Side-chain substitutions in an antibody Fv designed against an HMA domain protein

The target is an HMA domain-containing protein from Planococcaceae: MRKMTIFVTEAKSQRPIRELEDLLLKEPGVERALVNVADGEVKLELDETEIKESQIIRLIKEAGFHVE

The starting Fv, with its heavy (H:) and light (L:) chains each numbered sequentially, is: VH: QVQLVQSGAEVKKPGASVKVSCKASGYDFDDDRLNWMRQAPGQGLEWMGWILPRVDKTKYADKFQGRVTFTLDTSISTAYMELSRLRSDDTAVYYCAREIKYINALGYWGQGTLVTVSS VL: DVVMTQSPLSLPVTLGQPASISCRSSQSYDPNDDFGGVHWYLQKPGQSPQLLIYKVSNRFSGVPDRFSGSGSGTDFTLKISRVEAEDVGVYYCMQYPHGRATFGQGTKLEIK

Every structure and binding outcome described here is computed, not measured.

The first variant combines H:Lys101Tyr with L:Phe35Ile and is predicted to impair binding severely. In the starting design, H:Lys101 in CDR-H3 forms a salt bridge with target Glu21 and rests against Leu34 (residues without a prefix belong to the target). L:Phe35 in CDR-L1 lies across the strand residues Arg32, Leu34, Lys43, Leu44 and Glu45. The substitutions remove a complementary charge at one site and a broad ring at the other. Either could matter, but the variant has no reliable modelled placement to examine.

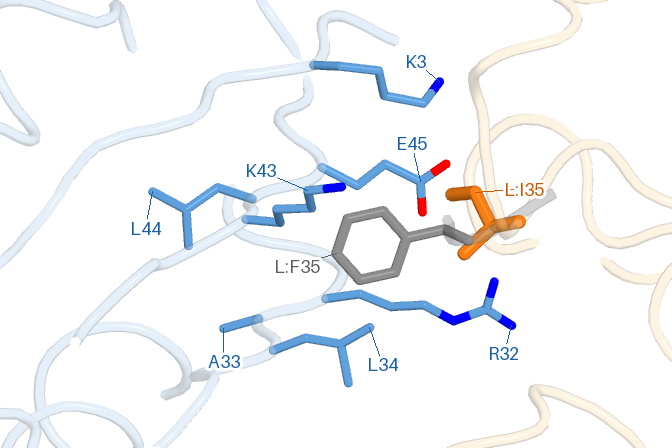
L:Phe35Ile is overlaid on the earlier pose near target Arg32, Leu34 and Lys43, with the old side chain gray, the new one orange and target residues blue. Each close-up shows one of several predicted models, with close polar atoms joined by dashes; the text follows the consensus of the predictions, so the two can differ.

Next come L:Phe35Arg, L:Tyr96Ala and L:His98Phe, which together are predicted to impair binding greatly. The original CDR-L3 residues, L:Tyr96 and L:His98, only graze Arg32 and Met1, respectively. An arginine replacing L:Phe35 would bring positive charge close to Arg32 and Lys43, so repulsion is plausible, although the new contacts cannot be established.

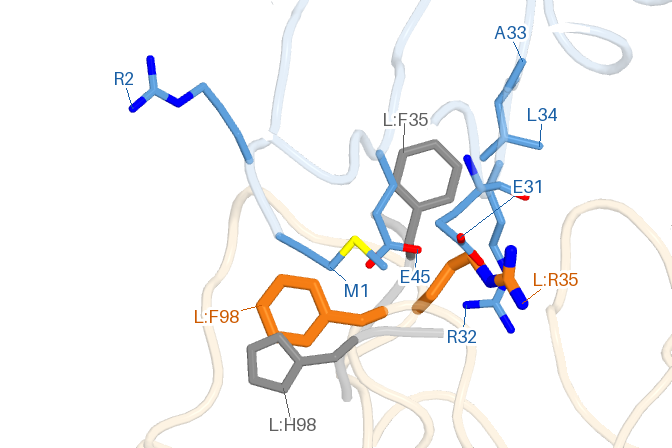
L:Phe35Arg and L:His98Phe are overlaid on the earlier pose beside target Met1, Arg32, Leu34 and Glu45.

Pairing L:Asp34Asn with L:Phe35Met is predicted to impair binding. The salt bridge from L:Asp34 to Lys43 becomes a hydrogen bond from a neutral amide. Methionine touches the same residues as the phenylalanine did, but the backbone hydrogen bond to Arg32 disappears. The cost may lie in the missing charge, in exchanging a rigid ring for a flexible chain, or in both.

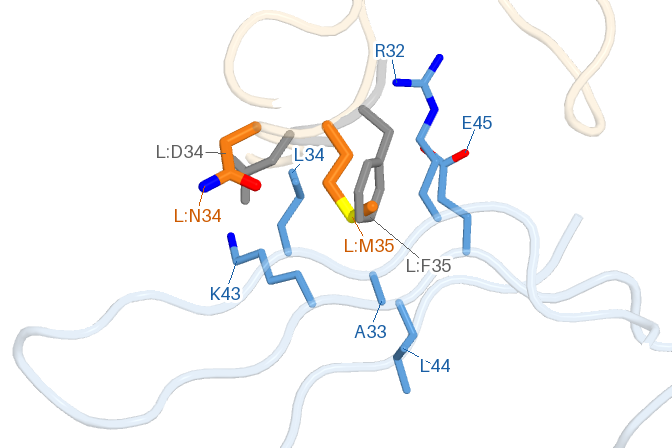
L:Phe35Met and L:Asp34Asn are shown with target Arg32, Leu34, Lys43 and Glu45.

With H:Asp28Thr and H:Lys101His, the prediction is impaired binding. Position H:28 in CDR-H1 makes no lasting contact with either side chain. Histidine at H:101, shorter than lysine and mostly neutral, loses both Glu21 and Leu34, making it the likelier cause. The backbone hydrogen bond from L:Phe35 to Arg32 also goes.

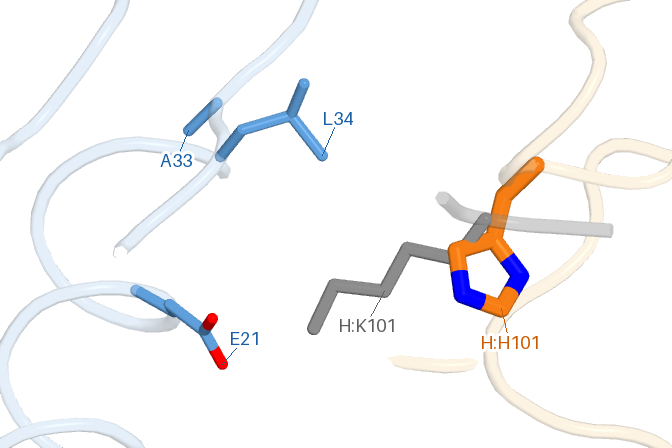
H:Lys101His is shown with target Glu21, Ala33 and Leu34.

A variant carrying H:Val55Ile and H:Lys101Gln is predicted to impair binding sharply. H:Val55 in CDR-H2 normally sits against the helix residues Leu25 and Lys26. Isoleucine adds bulk there, while glutamine at H:101 cannot form the salt bridge to Glu21. The modelled complex is too uncertain to show whether crowding or lost charge is responsible.

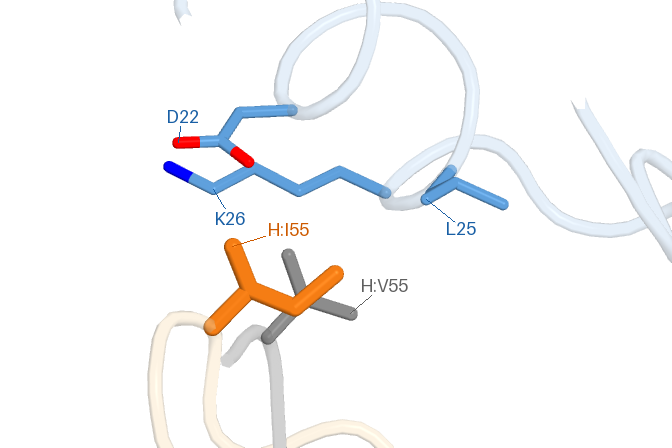
H:Val55Ile appears beside target Asp22, Leu25 and Lys26.

H:Arg54His together with L:Asp34Val is predicted to impair binding. H:Arg54 in CDR-H2 forms salt bridges with Glu21 and Asp22 on the helix, lies against Arg18 and hydrogen-bonds to its backbone. Histidine offers only a hydrogen bond to Asp22. Valine at L:34 touches Leu34 and Lys43 but gives up the charge pairing. New contacts elsewhere, including a salt bridge from H:Asp31 to Arg18, apparently do not compensate.

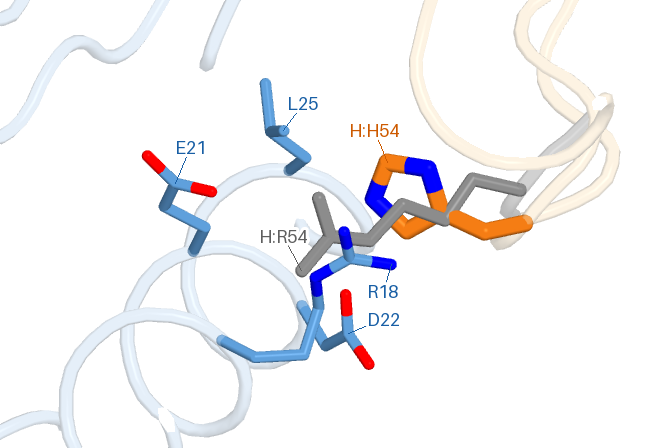
H:Arg54His is shown with target Arg18, Glu21 and Asp22.

The next pair, H:Asn104Glu and L:Asp34Ala, is predicted to impair binding. In CDR-H3, glutamate replaces the asparagine's packing against Arg32 with a salt bridge. Alanine at L:34, however, loses the bridge to Lys43 and scarcely reaches the target. Arg32 also loses its packing with H:Arg33 and its hydrogen bond with L:Phe35, although CDR-L3 gains hydrogen bonds to Arg32 and Glu45. A salt bridge gained in one place need not repay one lost in another.

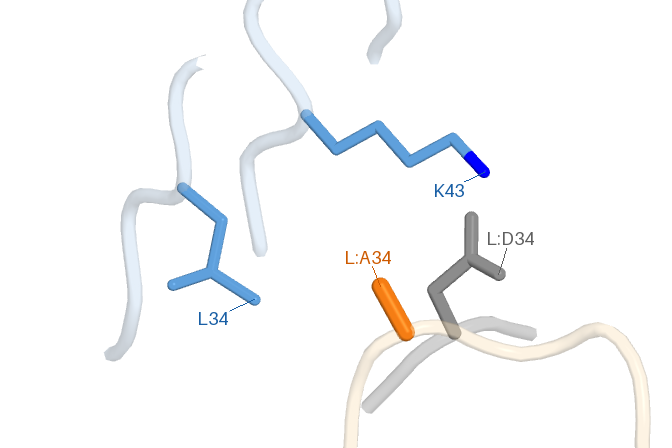
L:Asp34Ala appears beside target Leu34 and Lys43.

Combining H:Lys57Ser, L:Phe35Asp and L:Tyr96Asp is predicted to impair binding severely. H:Lys57 in CDR-H2 donates hydrogen bonds to the backbone of Leu25, Glu27 and Val30, a site that serine is probably too short to reach. The light chain also trades aromatic rings for small charged groups that are costly to bury. These remain inferences, since no dependable arrangement of the complex emerges.

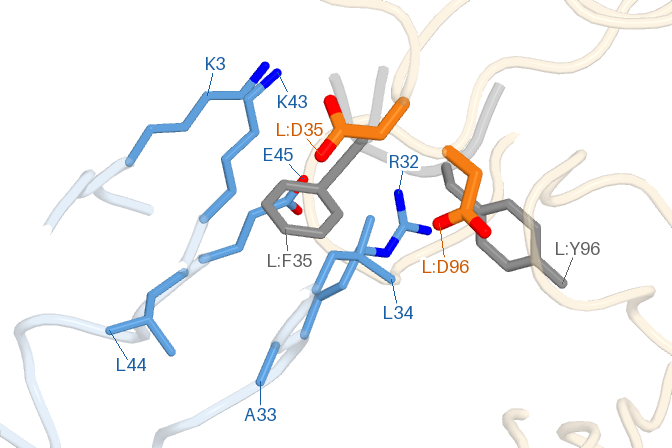
L:Phe35Asp and L:Tyr96Asp are shown with target Arg32, Leu34, Lys43 and Glu45.

The variant with H:Arg33Tyr and H:Leu106Phe is predicted to improve binding. Tyrosine at H:33 in CDR-H1 keeps the hydrogen bond to the Glu31 backbone and the packing against Arg32, without placing a positive charge beside that arginine. L:Tyr96 gains a hydrogen bond to Arg32, while H:Asn104 loses its packing there and L:Phe35 its hydrogen bond. Charge relief may help, but so may an indirect effect of H:Phe106 in CDR-H3, which has no steady contact with the target. Both substitutions are carried forward in the best design so far.

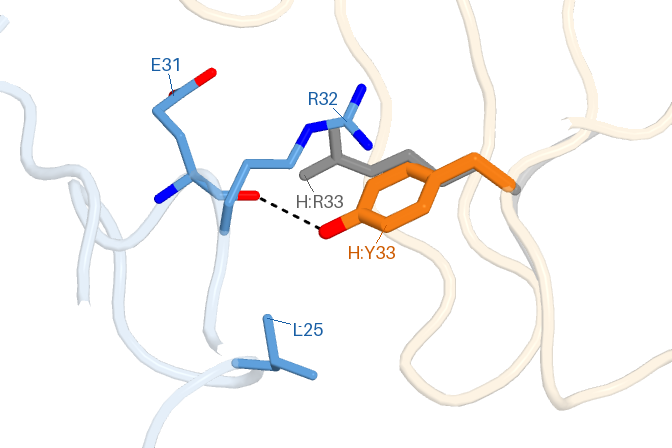
H:Arg33Tyr is shown with target Leu25, Glu31 and Arg32.

On this new background, H:Arg54Gln, H:Lys101Gln and H:Ile103Gln are predicted to impair binding greatly. H:Ile103 has no stable contact to lose, but H:Arg54 and H:Lys101 supply the salt bridges to the helix's acidic patch at Glu21 and Asp22. Neutralizing them together may leave that patch without a countercharge. The variant cannot be placed on the target with confidence.

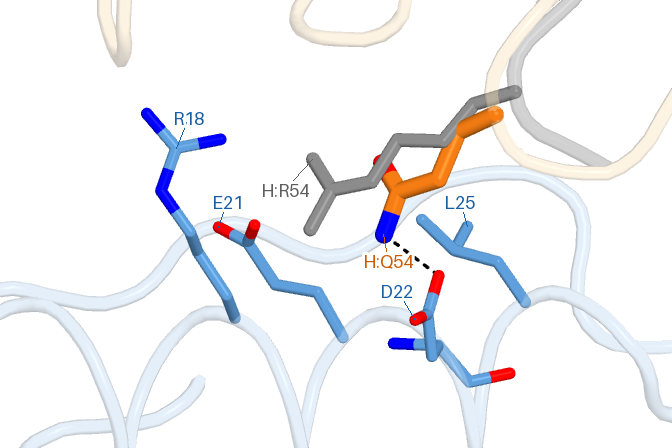
H:Arg54Gln appears beside target Arg18, Glu21 and Asp22.

When H:Arg54Gln comes with L:Pro97Ser, the variant is predicted to improve binding. Glutamine still lies against Arg18, now without like-charge repulsion, and hydrogen-bonds to Glu21 and Asp22. H:Lys101 keeps its salt bridge, though it slips off Leu34. Elsewhere, L:Phe35 gains contact with Lys3, H:Tyr33 loses its bond to Glu31, and L:Asp34 loses its packing against Lys43. Position L:97 makes no steady contact, but removing a proline could alter CDR-L3, so the credit cannot be divided. Both substitutions enter the best design so far. The result suggests that the preceding variant suffered from its CDR-H3 changes, alone or in combination with H:Gln54.

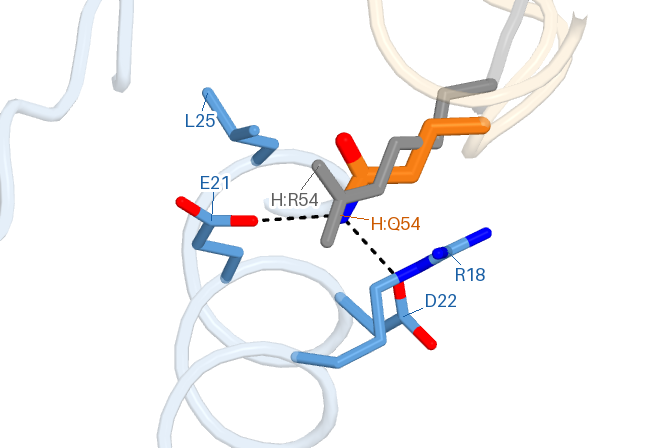
H:Arg54Gln is shown among target Arg18, Glu21, Asp22 and Leu25.

Adding H:Asp31Thr, H:Tyr33Arg and L:Val56Ala is predicted to improve binding. Threonine gives up the salt bridge that H:Asp31 by now makes with Arg18, and L:56 in CDR-L2 has no steady contact before or after. The restored H:Arg33 hydrogen-bonds to the Glu31 backbone and now also forms a salt bridge with its side chain. L:Gly99 gains a backbone hydrogen bond to Glu31, and H:Asn104 and L:Asp34 recover their packing, while L:Tyr96 loosens from Arg32. Arginine is thus acceptable at H:33 despite the neighboring positive charge, perhaps because Glu31 offsets it. All three substitutions are kept.

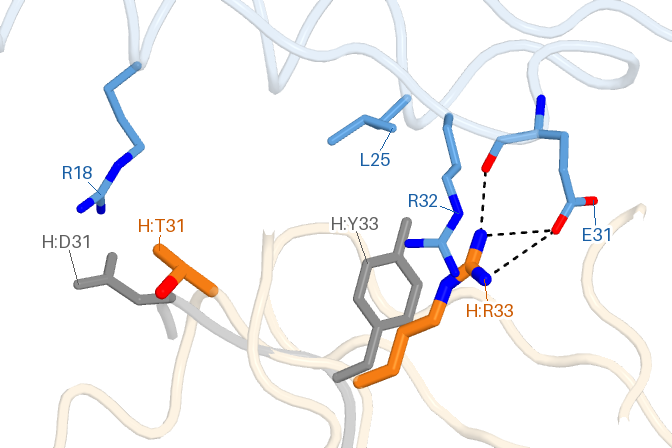
H:Tyr33Arg and H:Asp31Thr are shown with target Arg18, Glu31 and Arg32.

Relative to that design, H:Gln54Arg with H:Tyr102Asp is predicted to impair binding. Arginine regains its salt bridges to Glu21 and Asp22, along with the like-charge approach to Arg18. H:Tyr102 in CDR-H3 covers Leu34 and hydrogen-bonds to the Val35 backbone, whereas aspartate merely brushes Leu34. A short, charged side chain seems a poor partner for this hydrophobic spot, though the arginine may share the blame.

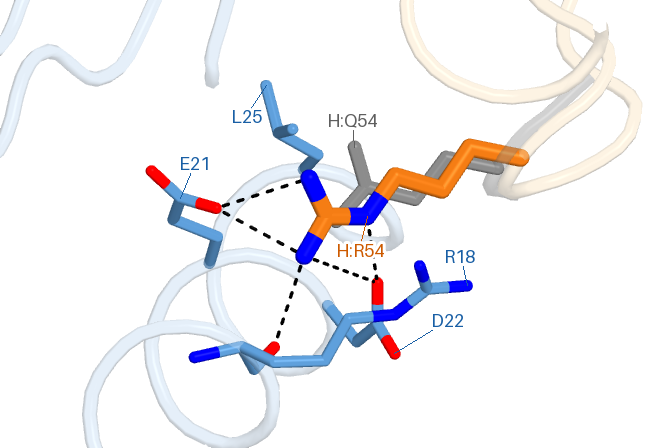
H:Gln54Arg appears beside target Arg18, Glu21 and Asp22.

For H:Lys101His with H:Tyr102Asp, the prediction is greatly impaired binding. Histidine loses the Glu21 salt bridge and hardly reaches Leu34, and aspartate makes no lasting contact. H:Asn104 also loses a hydrogen bond to Arg32. Much of the hold of CDR-H3 on the target disappears at once, which may explain the size of the effect.

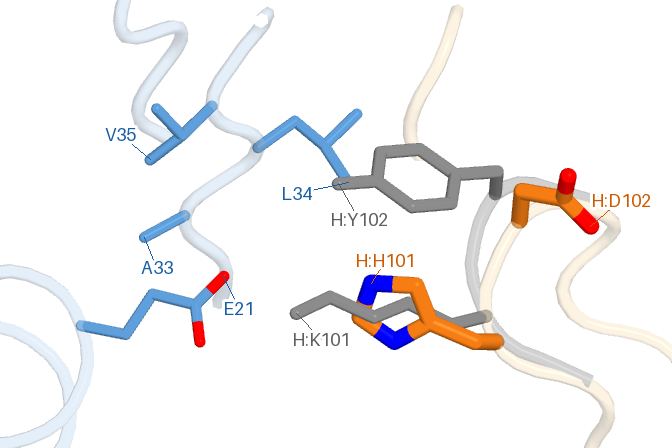
H:Lys101His and H:Tyr102Asp are shown with target Glu21, Leu34 and Val35.

In the light chain, L:Asp34Lys and L:Tyr96Phe are together predicted to impair binding sharply. Lysine still touches Lys43, but an attractive charge pair has become a pair of positive groups. Phenylalanine loses the tyrosine's faint contact with Arg32. The hydrogen bonds from H:Arg33 and L:Gly99 to Glu31 vanish too, so the disturbance extends beyond the substituted sites. Charge reversal is the most plausible cause.

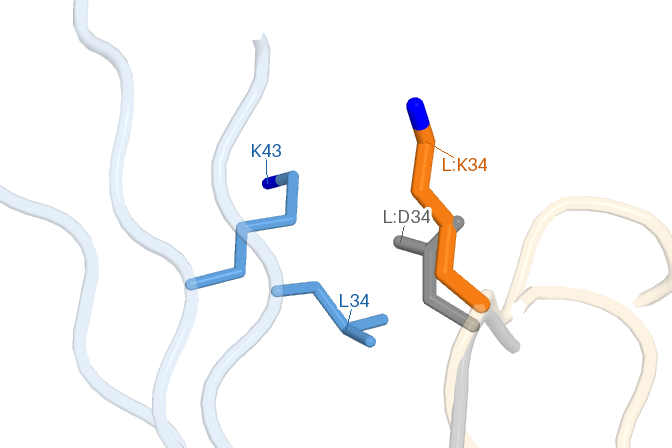
L:Asp34Lys appears beside target Leu34 and Lys43.

Introducing H:Arg33Pro and L:Asp34Asn is predicted to impair binding severely. Proline lacks the reach that lets arginine or tyrosine engage Glu31 and Arg32, and it may distort CDR-H1. Asparagine removes the charge that pairs with Lys43. With no trustworthy model of this complex, the actual new contacts are unknown.

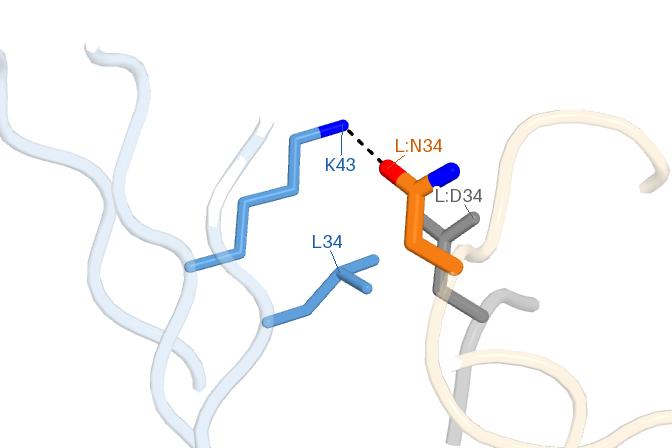
L:Asp34Asn is shown with target Leu34 and Lys43.

The best design overall carries H:Asp31Thr, H:Arg54Gln, H:Leu106Phe, L:Val56Ala and L:Pro97Ser, with H:33 back at its original arginine. It is predicted to improve binding greatly over the start, and its interface is modelled with confidence. Its sequence is: VH: QVQLVQSGAEVKKPGASVKVSCKASGYDFDTDRLNWMRQAPGQGLEWMGWILPQVDKTKYADKFQGRVTFTLDTSISTAYMELSRLRSDDTAVYYCAREIKYINAFGYWGQGTLVTVSS VL: DVVMTQSPLSLPVTLGQPASISCRSSQSYDPNDDFGGVHWYLQKPGQSPQLLIYKASNRFSGVPDRFSGSGSGTDFTLKISRVEAEDVGVYYCMQYSHGRATFGQGTKLEIK

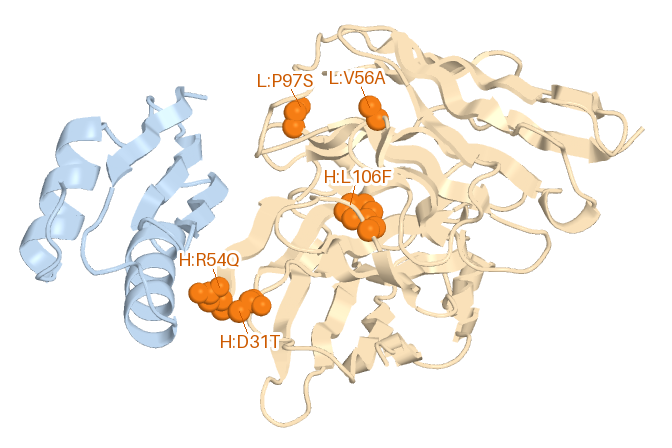
The final complex is shown with the target pale blue, the binder pale orange and the side chains that differ from the start as orange spheres.

Against this target, the predictions favor matched charges around aromatic packing. They most consistently favor lysine at H:101 for Glu21, aspartate at L:34 for Lys43, and phenylalanine at L:35 across the strands around Leu34. Every variant that replaces one of these is predicted to bind less well, although none changes that position alone.

Along the helix, the favored design uses a neutral hydrogen-bonding glutamine at H:54, where Arg18 adjoins Glu21 and Asp22, a compact valine at H:55, and a long lysine at H:57 to reach the target backbone. On the strands, it places tyrosine at H:102 over Leu34 and arginine at H:33 beside Glu31 and Arg32, where tyrosine also serves. Salt bridges from H:Asp30 to Arg18, H:Lys59 to Glu31, H:Glu99 to Arg32 and L:Asp33 to Lys3 are present in both the starting and final models, but no substitution tests them. The predictions argue against neutralizing H:101, removing or reversing the charge at L:34, giving up the rings at L:35 and H:102, and putting proline at H:33.